Researcher: The target is the phosphocarrier protein HPr from Fibrobacterota: MITKIFTVSNKLGIHARPAGMIVDITGQAKSDVSIVFEGSKANAKSILNVMMLAIPAGSEVKFEIDGDDEELVVQQLEKLFDDHFNEEPC

The starting nanobody, numbered sequentially along its chain, is: EVQLVESGGGLVQPGGSLTLSCAASGSDFIFELMAWYRQAPGKKRELVAGISSDGETVYMDSVKGRFTISRDNAKNSVYLQMNSLRAEDTAVYYCAAMLPTDVNLWYWGQGTLVTVSS

The two are predicted to dock like this:
């Protein structure tokens, strides 16, 4: 299992478009993927679950990735967050 | 101005039931997402249940089978039916909602206290 913390650095936070980009990665993963924000933990393979976390810009979020492809999944998520979801950065 | 007003909180015995209601005002649009959060003393606020405008639901694991979220789009209202209440359900419950046109802007209510105690 890999645990990785990312910062939400795009100005608009985790709205429908970034949530969909996350699920595009996690939906193809063989690993179990959880996203944790403050007191809430959700299945990161479900766009509804990701959106319900109400994650604003500037937040730290934690991913817990457990499976055979966990290294690939974390690398893909890292690039996505580092690129600010291809949106205007904070 | 969007306002969310929760009601239905109170004191209830373990095993009892409560229905929370949240009425939204100040928007002509249907909320894309509506949710209930709770915060117990000394703990972080946590998602309890959420519901989309087309009725898809999510629940935290500890409330599945005991709590039911529902909404009435005509009234811009969301409800939480809480059954088989336990002491660990004691918290302030907050209504939250998101409009489809307000990118990642969640509106929050002031909260309603639920106390589960003998």
């Amino acid at each position: 299992m890999i645990t990785k913390i990312f910062t939400v650095s795009n100005k608009l936070g985790i709205h429908a478009r970034p949530a969909g980009m996350i699920v595009d990665i996690t939906g193809q993963a063989k690993s179990d993927v959880s996203i944790v924000f403050e007191g809430s933990k959700a299945n990161a393979k479900s766009i509804l679950n990701v959106m319900m976390l109400a994650i604003p810009a500037g937040s730290e979020v934690k991913f817990e990735i457990d499976g055979d492809d966990e290294e690939l999944v974390v690398q893909q998520l890292e690039k996505l967050f580092d690129d600010h979801f291809n949106e205007e950065p904070c | 101005e969007v306002q969310l007003v929760e009601s239905g909180g109170g004191l209830v015995q373990p095993g009892g039931s409560l229905t929370l209601s949240c009425a939204a005002s100040g928007s002509d649009f249907i909320f894309e997402l509506m949710a209930w959060y709770r915060q117990a003393p000394g703990k972080k606020r946590e998602l309890v249940a959420g519901i989309s405008s087309d009725g898809e639901t999510v629940y935290m694991d500890s409330v599945k089978g005991r709590f039911t979220i529902s909404r009435d789009n005509a009234k811009n209202s969301v409800y939480l039916q809480m059954n088989s209440l336990r002491a660990e359900d004691t918290a302030v419950y907050y209504c939250a909602a998101m409009l489809p046109t307000d990118v990642n802007l969640w509106y929050w209510g002031q909260g309603t206290l639920v106390t589960v105690s003998s």

Modeller: All structures and outcomes here are computed predictions rather than measurements, and real binding may differ.

Researcher: What does G50->F + I51->V do? Both residues sit in the binder's CDR2 and only graze target M52.

Modeller: Predicted affinity decreases sharply, and no reliable binding pose emerges. A phenyl ring may not fit where glycine has no side chain, but its effect can't be separated from the valine's.

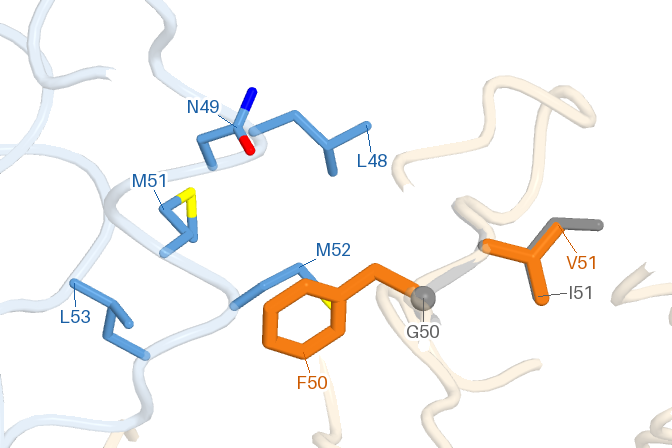
G50->F + I51->V overlaid on the parent's pose near target L48, M51 and M52, with old side chains gray, new ones orange and target residues blue. The close-ups each come from a single predicted structure, whose polar contacts are dashed; a bond that most other predictions lack is treated as absent in the text.

Researcher: And T57->N + N104->H? T57 in CDR2 brushes target L48. N104 in CDR3 rests against target I14 and H15 and hydrogen-bonds to the backbone of target I55.

Modeller: The variant scores level with the parent, the best design so far, and isn't kept. N57 still brushes target L48, while H104 trades the asparagine's contacts for packing against target L12. That packing may offset the lost hydrogen bond.

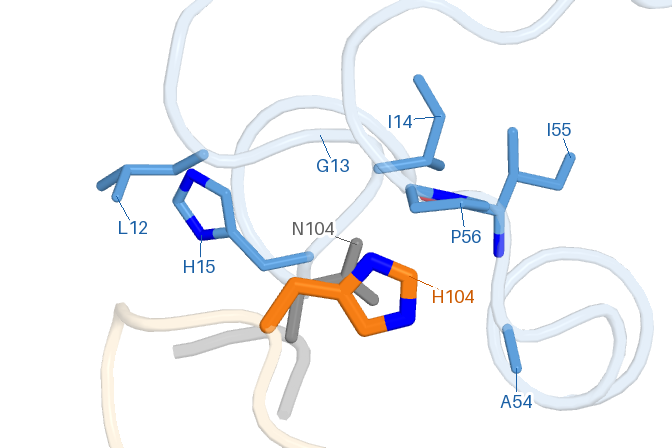
N104->H beside target L12, I14, H15 and I55.

Researcher: What about T101->L, at a CDR3 position with no lasting target contact?

Modeller: Predicted affinity is essentially unchanged, so the parent stays. Leucine reaches target A16 and M51, and binder R45 gains a backbone hydrogen bond with target G39. Added contacts alone evidently don't guarantee a better prediction.

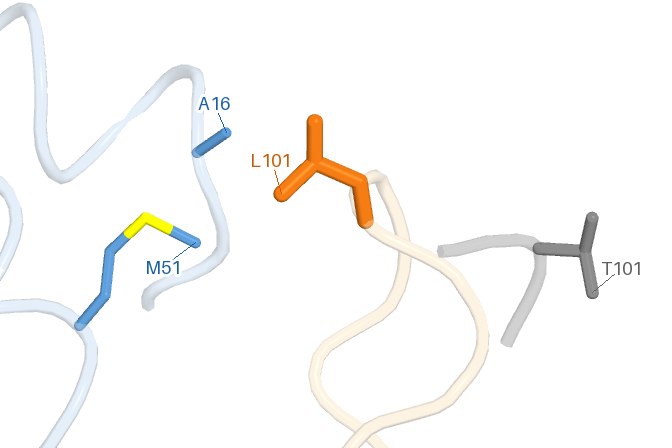
T101->L near target A16 and M51, with the parent overlaid on the variant's pose.

Researcher: V103, also in CDR3, lightly touches target H15. How does V103->T fare?

Modeller: It comes out ahead in the prediction and becomes the parent. Threonine grazes target L12 instead, and the bond from binder R45 to target G39 appears. That bond also accompanies T101->L without benefit, so it is a weak explanation. Perhaps a hydroxyl suits this lightly engaged position better than a methyl.

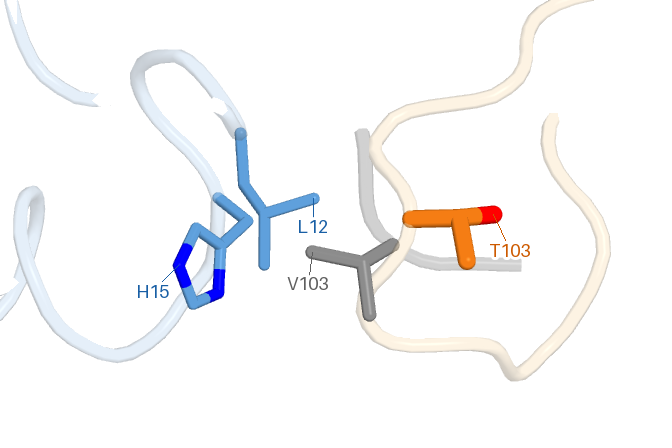
V103->T with target L12 and H15.

Researcher: Take L33->I + W106->I. L33 in CDR1 lies against target M51 and M52, and W106 in CDR3 against target M52 and A54.

Modeller: The pair is predicted to destabilize the complex severely, leaving the binder's placement uncertain. Isoleucine branches closer to the backbone than leucine and is much smaller than tryptophan, so either mutation could spoil the fit around target M52.

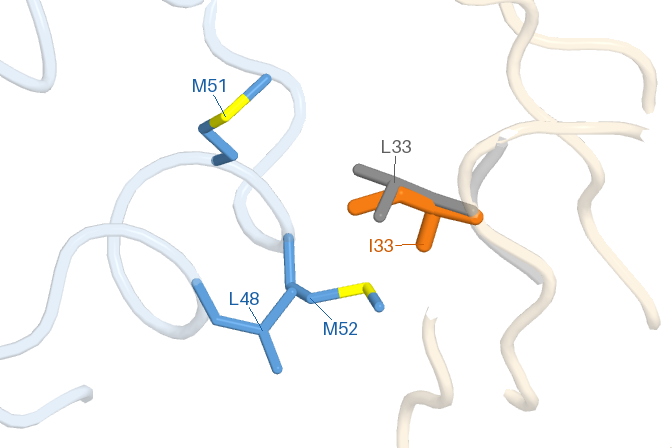
L33->I overlaid on the parent's pose, with target L48, M51 and M52.

Researcher: What happens with T101->L + L105->D? Neither CDR3 residue keeps a contact with the target.

Modeller: Predicted affinity increases, and both mutations carry forward. Neither new residue holds a contact either, but binder D102 now packs against target H15 and hydrogen-bonds to the backbone of target A16. Binder K44 meets target G39, while binder R45 loses its bond there. The loop may be settling differently. T101->L alone is neutral in the earlier parent, which hints at a role for the aspartate or the combination.

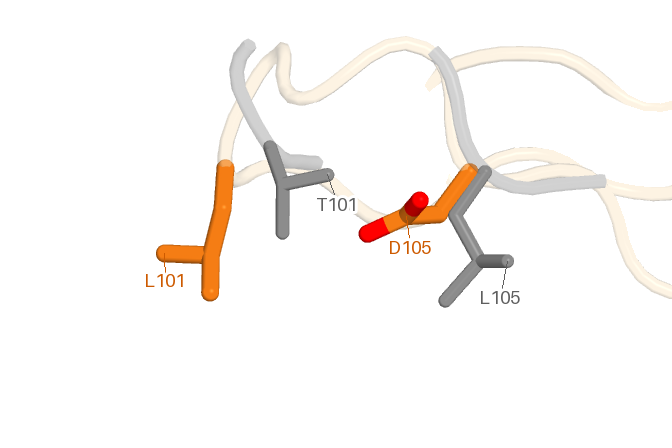
T101->L + L105->D, with no target residue near enough to draw.

Researcher: And D28->G + S52->T? D28 in CDR1 has no persistent contact, and S52 in CDR2 skims target L48 and M52.

Modeller: This scores far below the parent. T52 presses against target L48 and binder L101 reaches target M51, but binder D102 loses its packing on target H15 and its bond to target A16. This pair alone can't show which mutation is responsible.

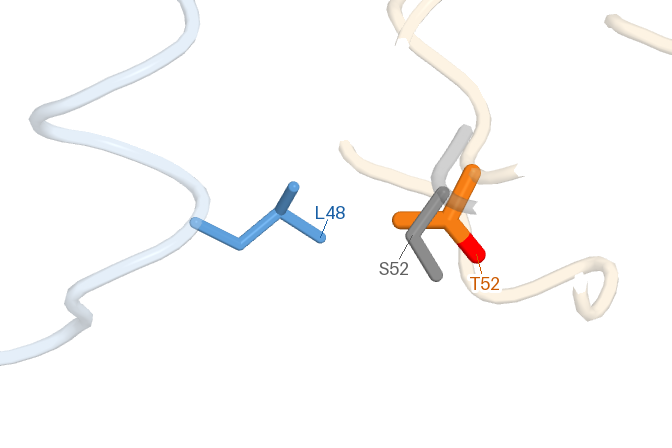
S52->T from the paired variant, beside target L48.

Researcher: What does S52->T do alone, starting from those same light contacts?

Modeller: The predicted effect is strongly negative, so this mutation suffices for a large loss. Threonine again packs against target L48. Its extra methyl probably crowds a spot against the target helix that accommodates serine.

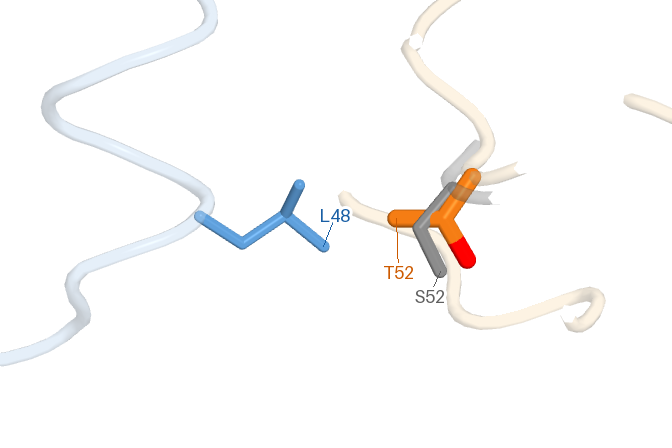
S52->T alone, beside target L48.

Researcher: Consider V58->P + D102->F. V58 in CDR2 contacts target L48, N49 and M52. D102 lies against target H15 and A16, bonding to the latter's backbone.

Modeller: Predicted affinity decreases steeply, with no dependable pose. Proline removes a backbone NH and may distort the binder's strand, while phenylalanine replaces a hydrogen-bond acceptor with a bulky ring. Either could account for the loss.

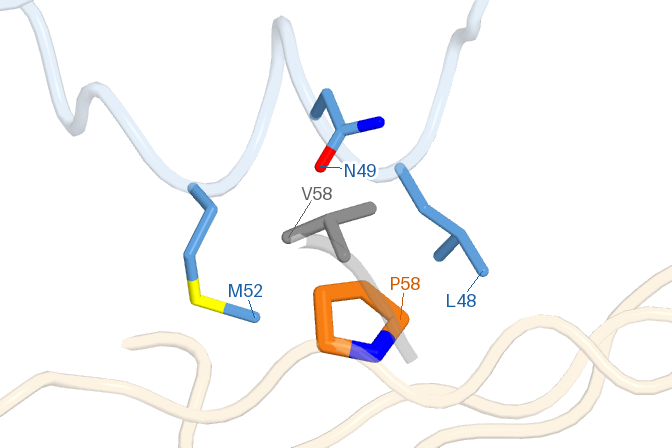
V58->P with target L48, N49 and M52.

Researcher: How about N104->L? In this parent, the asparagine hydrogen-bonds to the backbones of target L12 and I55 and leans on target H15.

Modeller: It comes out far behind in the prediction, and the binder can't be placed with confidence. Leucine is similar in size, but its side chain can't hydrogen-bond, so it likely leaves the target's backbone groups without a partner.

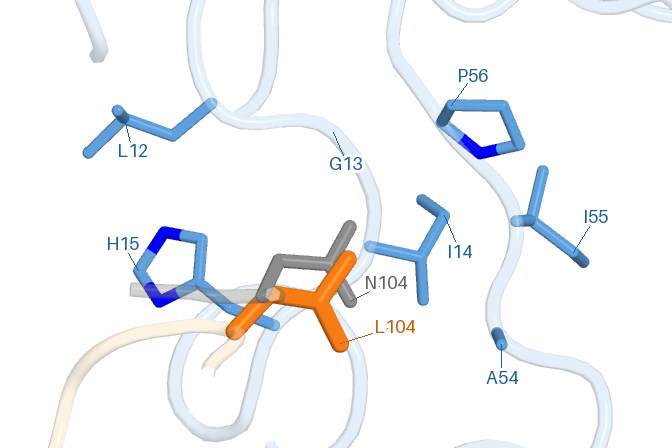
N104->L among target L12, H15 and I55.

Researcher: What of I51->F + M98->L? I51 grazes target M52, and M98 in CDR3 grazes target M51.

Modeller: The variant scores below the parent. Both light contacts persist, so they don't explain the drop. Elsewhere, binder L101 gains a backbone bond with target A16 and packing on target M51. Binder D102 loses its bond to target A16 and its packing on target H15, and binder K44 leaves target G39. The effect may be indirect.

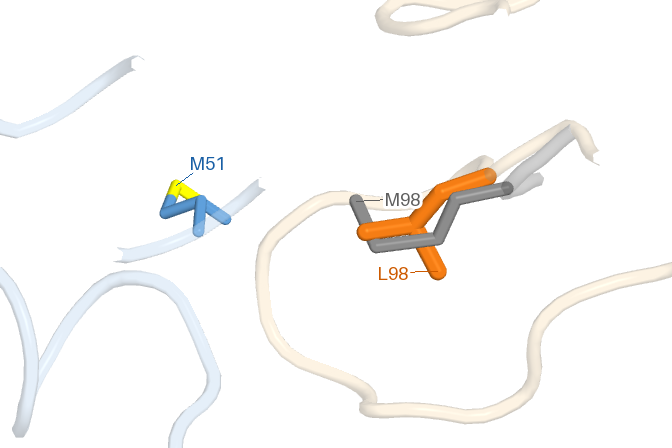
M98->L next to target M51.

Researcher: And D102->I, replacing the aspartate that engages target H15 and A16?

Modeller: Predicted affinity decreases. Isoleucine only skims target L12 and H15, and the bond to target A16 is gone. Binder R45 gains a salt bridge with target E38 and a backbone bond with target G39, but these apparently don't compensate for losing a polar partner at the start of the target helix.

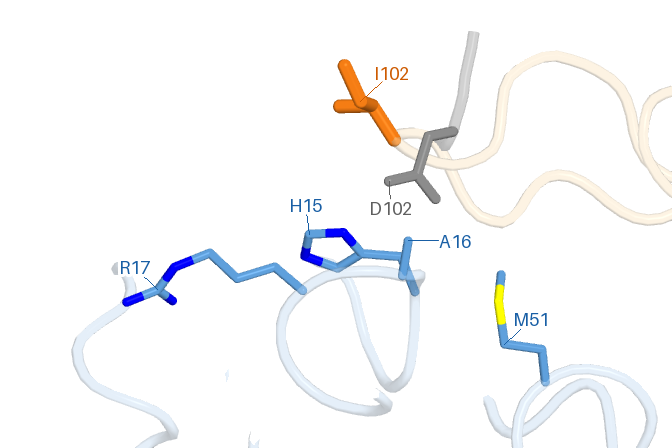
D102->I with target H15, A16, R17 and M51.

Researcher: What does N104->S do, where asparagine links the backbones of target L12 and I55?

Modeller: It is predicted to destabilize the complex greatly. Serine keeps the bond to target L12 but loses target I55 and H15, and binder D102 loses its packing on target H15 and its bond to target A16. Serine is probably too short to span the site. Since histidine is tolerated in an earlier pair without the bond to target I55, the position seems to need polarity and sufficient size together.

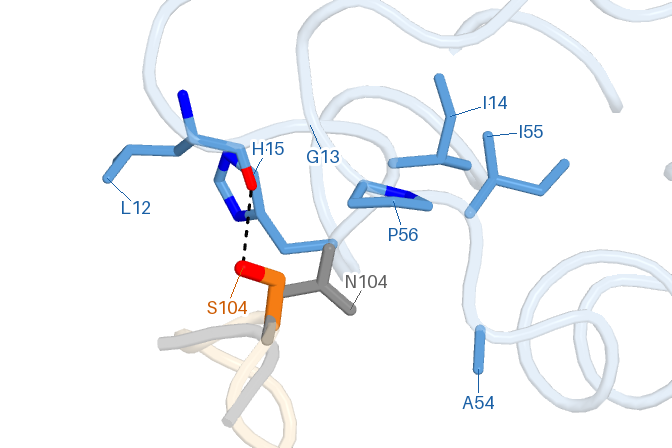
N104->S among target L12, H15 and I55.

Researcher: How does D28->G + P100->D fare? Neither D28 nor P100, in CDR3, has a sustained target contact.

Modeller: The predicted effect is positive, and this becomes the parent. Neither new residue engages the target steadily, but binder L101 now forms a backbone bond with target A16 and packs against target M51. Binder D102 gives up its bond to target A16 and its packing on target H15. At target G39, the backbone bond from binder R45 replaces packing by binder K44. Removing proline may let CDR3 relax, though neither mutation is isolated, and a similar loop shift accompanies the loss with I51->F + M98->L.

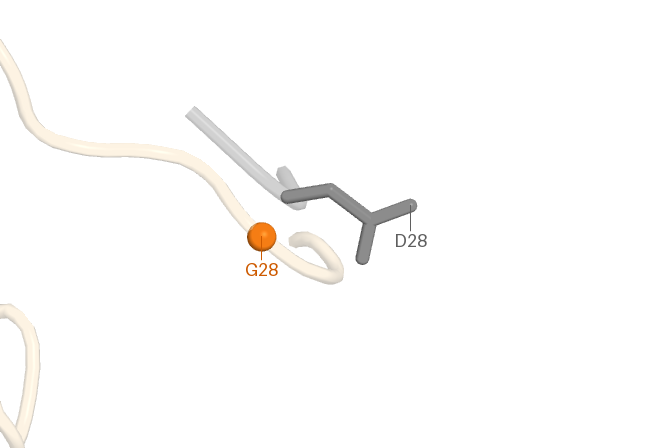
D28->G, with no target residue within drawing range.

Researcher: Take S52->I + M98->W. The serine lightly touches target L48 and M52, and the methionine target M51.

Modeller: It scores far below the parent and yields no trustworthy pose. Both mutations add bulk near the target helix. Crowding by isoleucine would fit the result for S52->T, though tryptophan may contribute too.

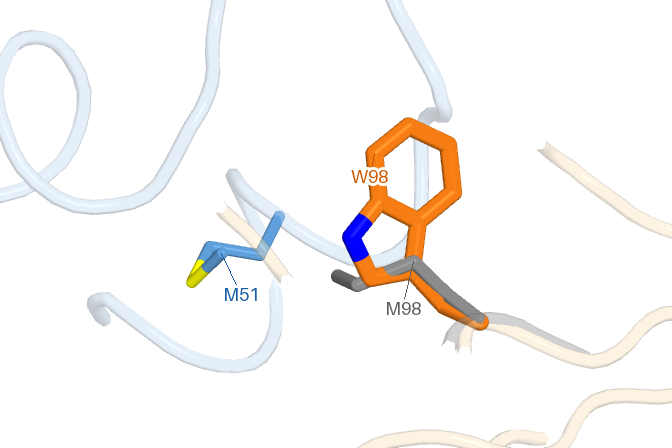
M98->W overlaid on the parent's pose, near target M51.

Researcher: And L33->Q + E56->W? L33 sits against target M51 and M52, and E56 in CDR2 against target L48.

Modeller: There is a large decrease in predicted affinity, and the pose is uncertain. Glutamine would put a polar amide against nonpolar methionines, and tryptophan may be too large for its site. Their shares of the loss are unknown.

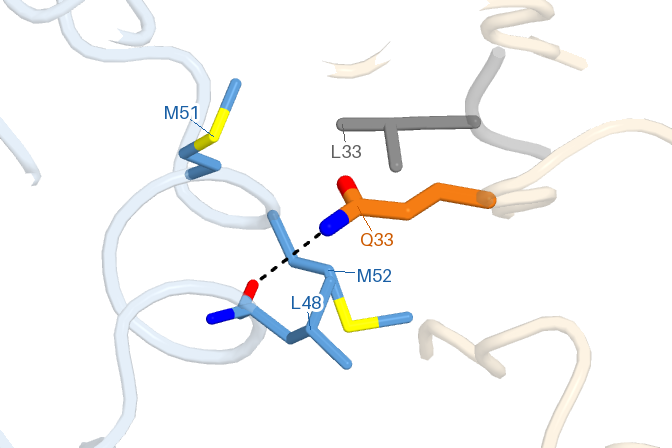
L33->Q with target L48, M51 and M52.

Researcher: What about L101->M + W106->I? L101 has its backbone bond with target A16 and touches target M51, while W106 covers target M52 and A54.

Modeller: This comes out far behind in the prediction, without a reliable pose. Methionine could in principle keep a backbone bond, and both variants containing W106->I fare badly. I suspect the loss of the broad aromatic ring, although that mutation never appears alone.

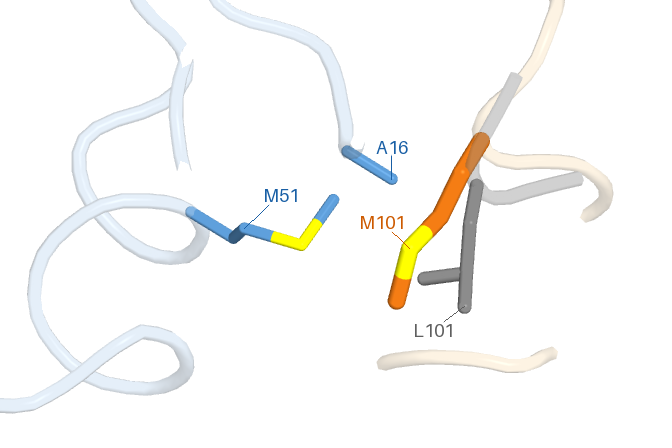
L101->M overlaid on the parent's pose, with target A16 and M51.

Researcher: What does E56->L do, where glutamate rests against target L48?

Modeller: The predicted effect is neutral, and the parent stays. Leucine only grazes target L48, so a more hydrophobic side chain seems to offer no extra packing here, and the charge appears dispensable.

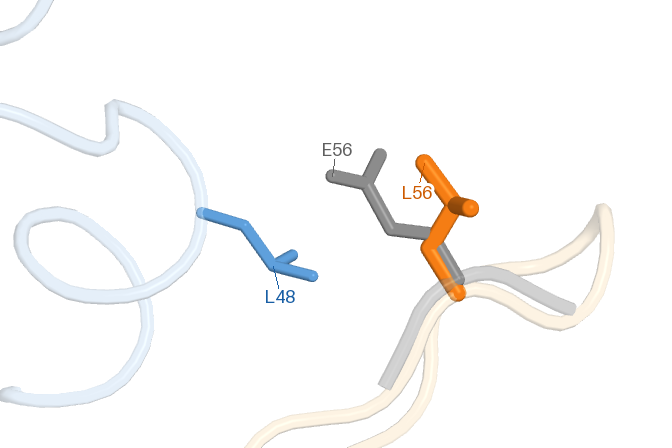
E56->L beside target L48.

Researcher: Which design is best overall?

Modeller: The one carrying D28->G + P100->D + T101->L + V103->T + L105->D. It scores far above the start and has a confidently predicted interface. Its sequence is: EVQLVESGGGLVQPGGSLTLSCAASGSGFIFELMAWYRQAPGKKRELVAGISSDGETVYMDSVKGRFTISRDNAKNSVYLQMNSLRAEDTAVYYCAAMLDLDTNDWYWGQGTLVTVSS

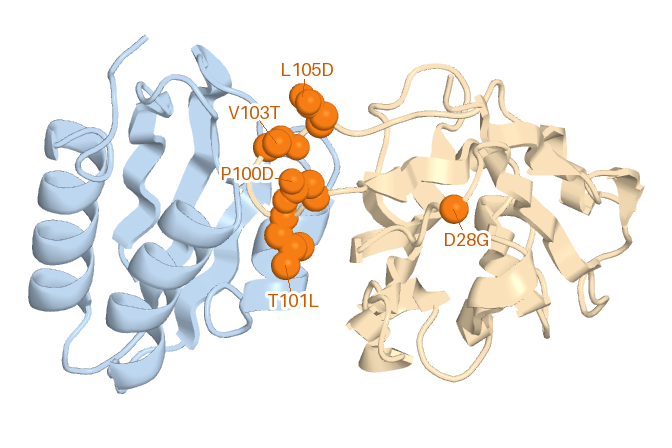
The final complex, with the target pale blue, the binder pale orange and side chains that differ from the start as orange spheres.

Researcher: What does this target want from a binder?

Modeller: The predictions favor keeping nonpolar binder L33, V58 and W106 around target M52 and its neighbors, though the evidence comes from paired mutations. The binder's framework also contributes, untested by mutation: Y37 bonds to the backbones of target M52 and L53, and binder residues 44 to 47 run along target E38 to S40.

In CDR3, they favor a polar residue with enough reach at 104, such as asparagine bridging the backbones of target L12 and I55. Binder L101 and D102 offer backbone bonds to target A16 and H15 respectively, and aspartate does better than isoleucine at 102. Every gain includes a more polar residue at a CDR3 position with little direct contact: 100, 103 or 105.

The predictions disfavor enlarging binder S52 with a branched side chain and putting leucine or serine at 104. Less certainly, they also argue against bulky rings at binder positions 50 and 98, proline at 58, and replacing L33 or W106.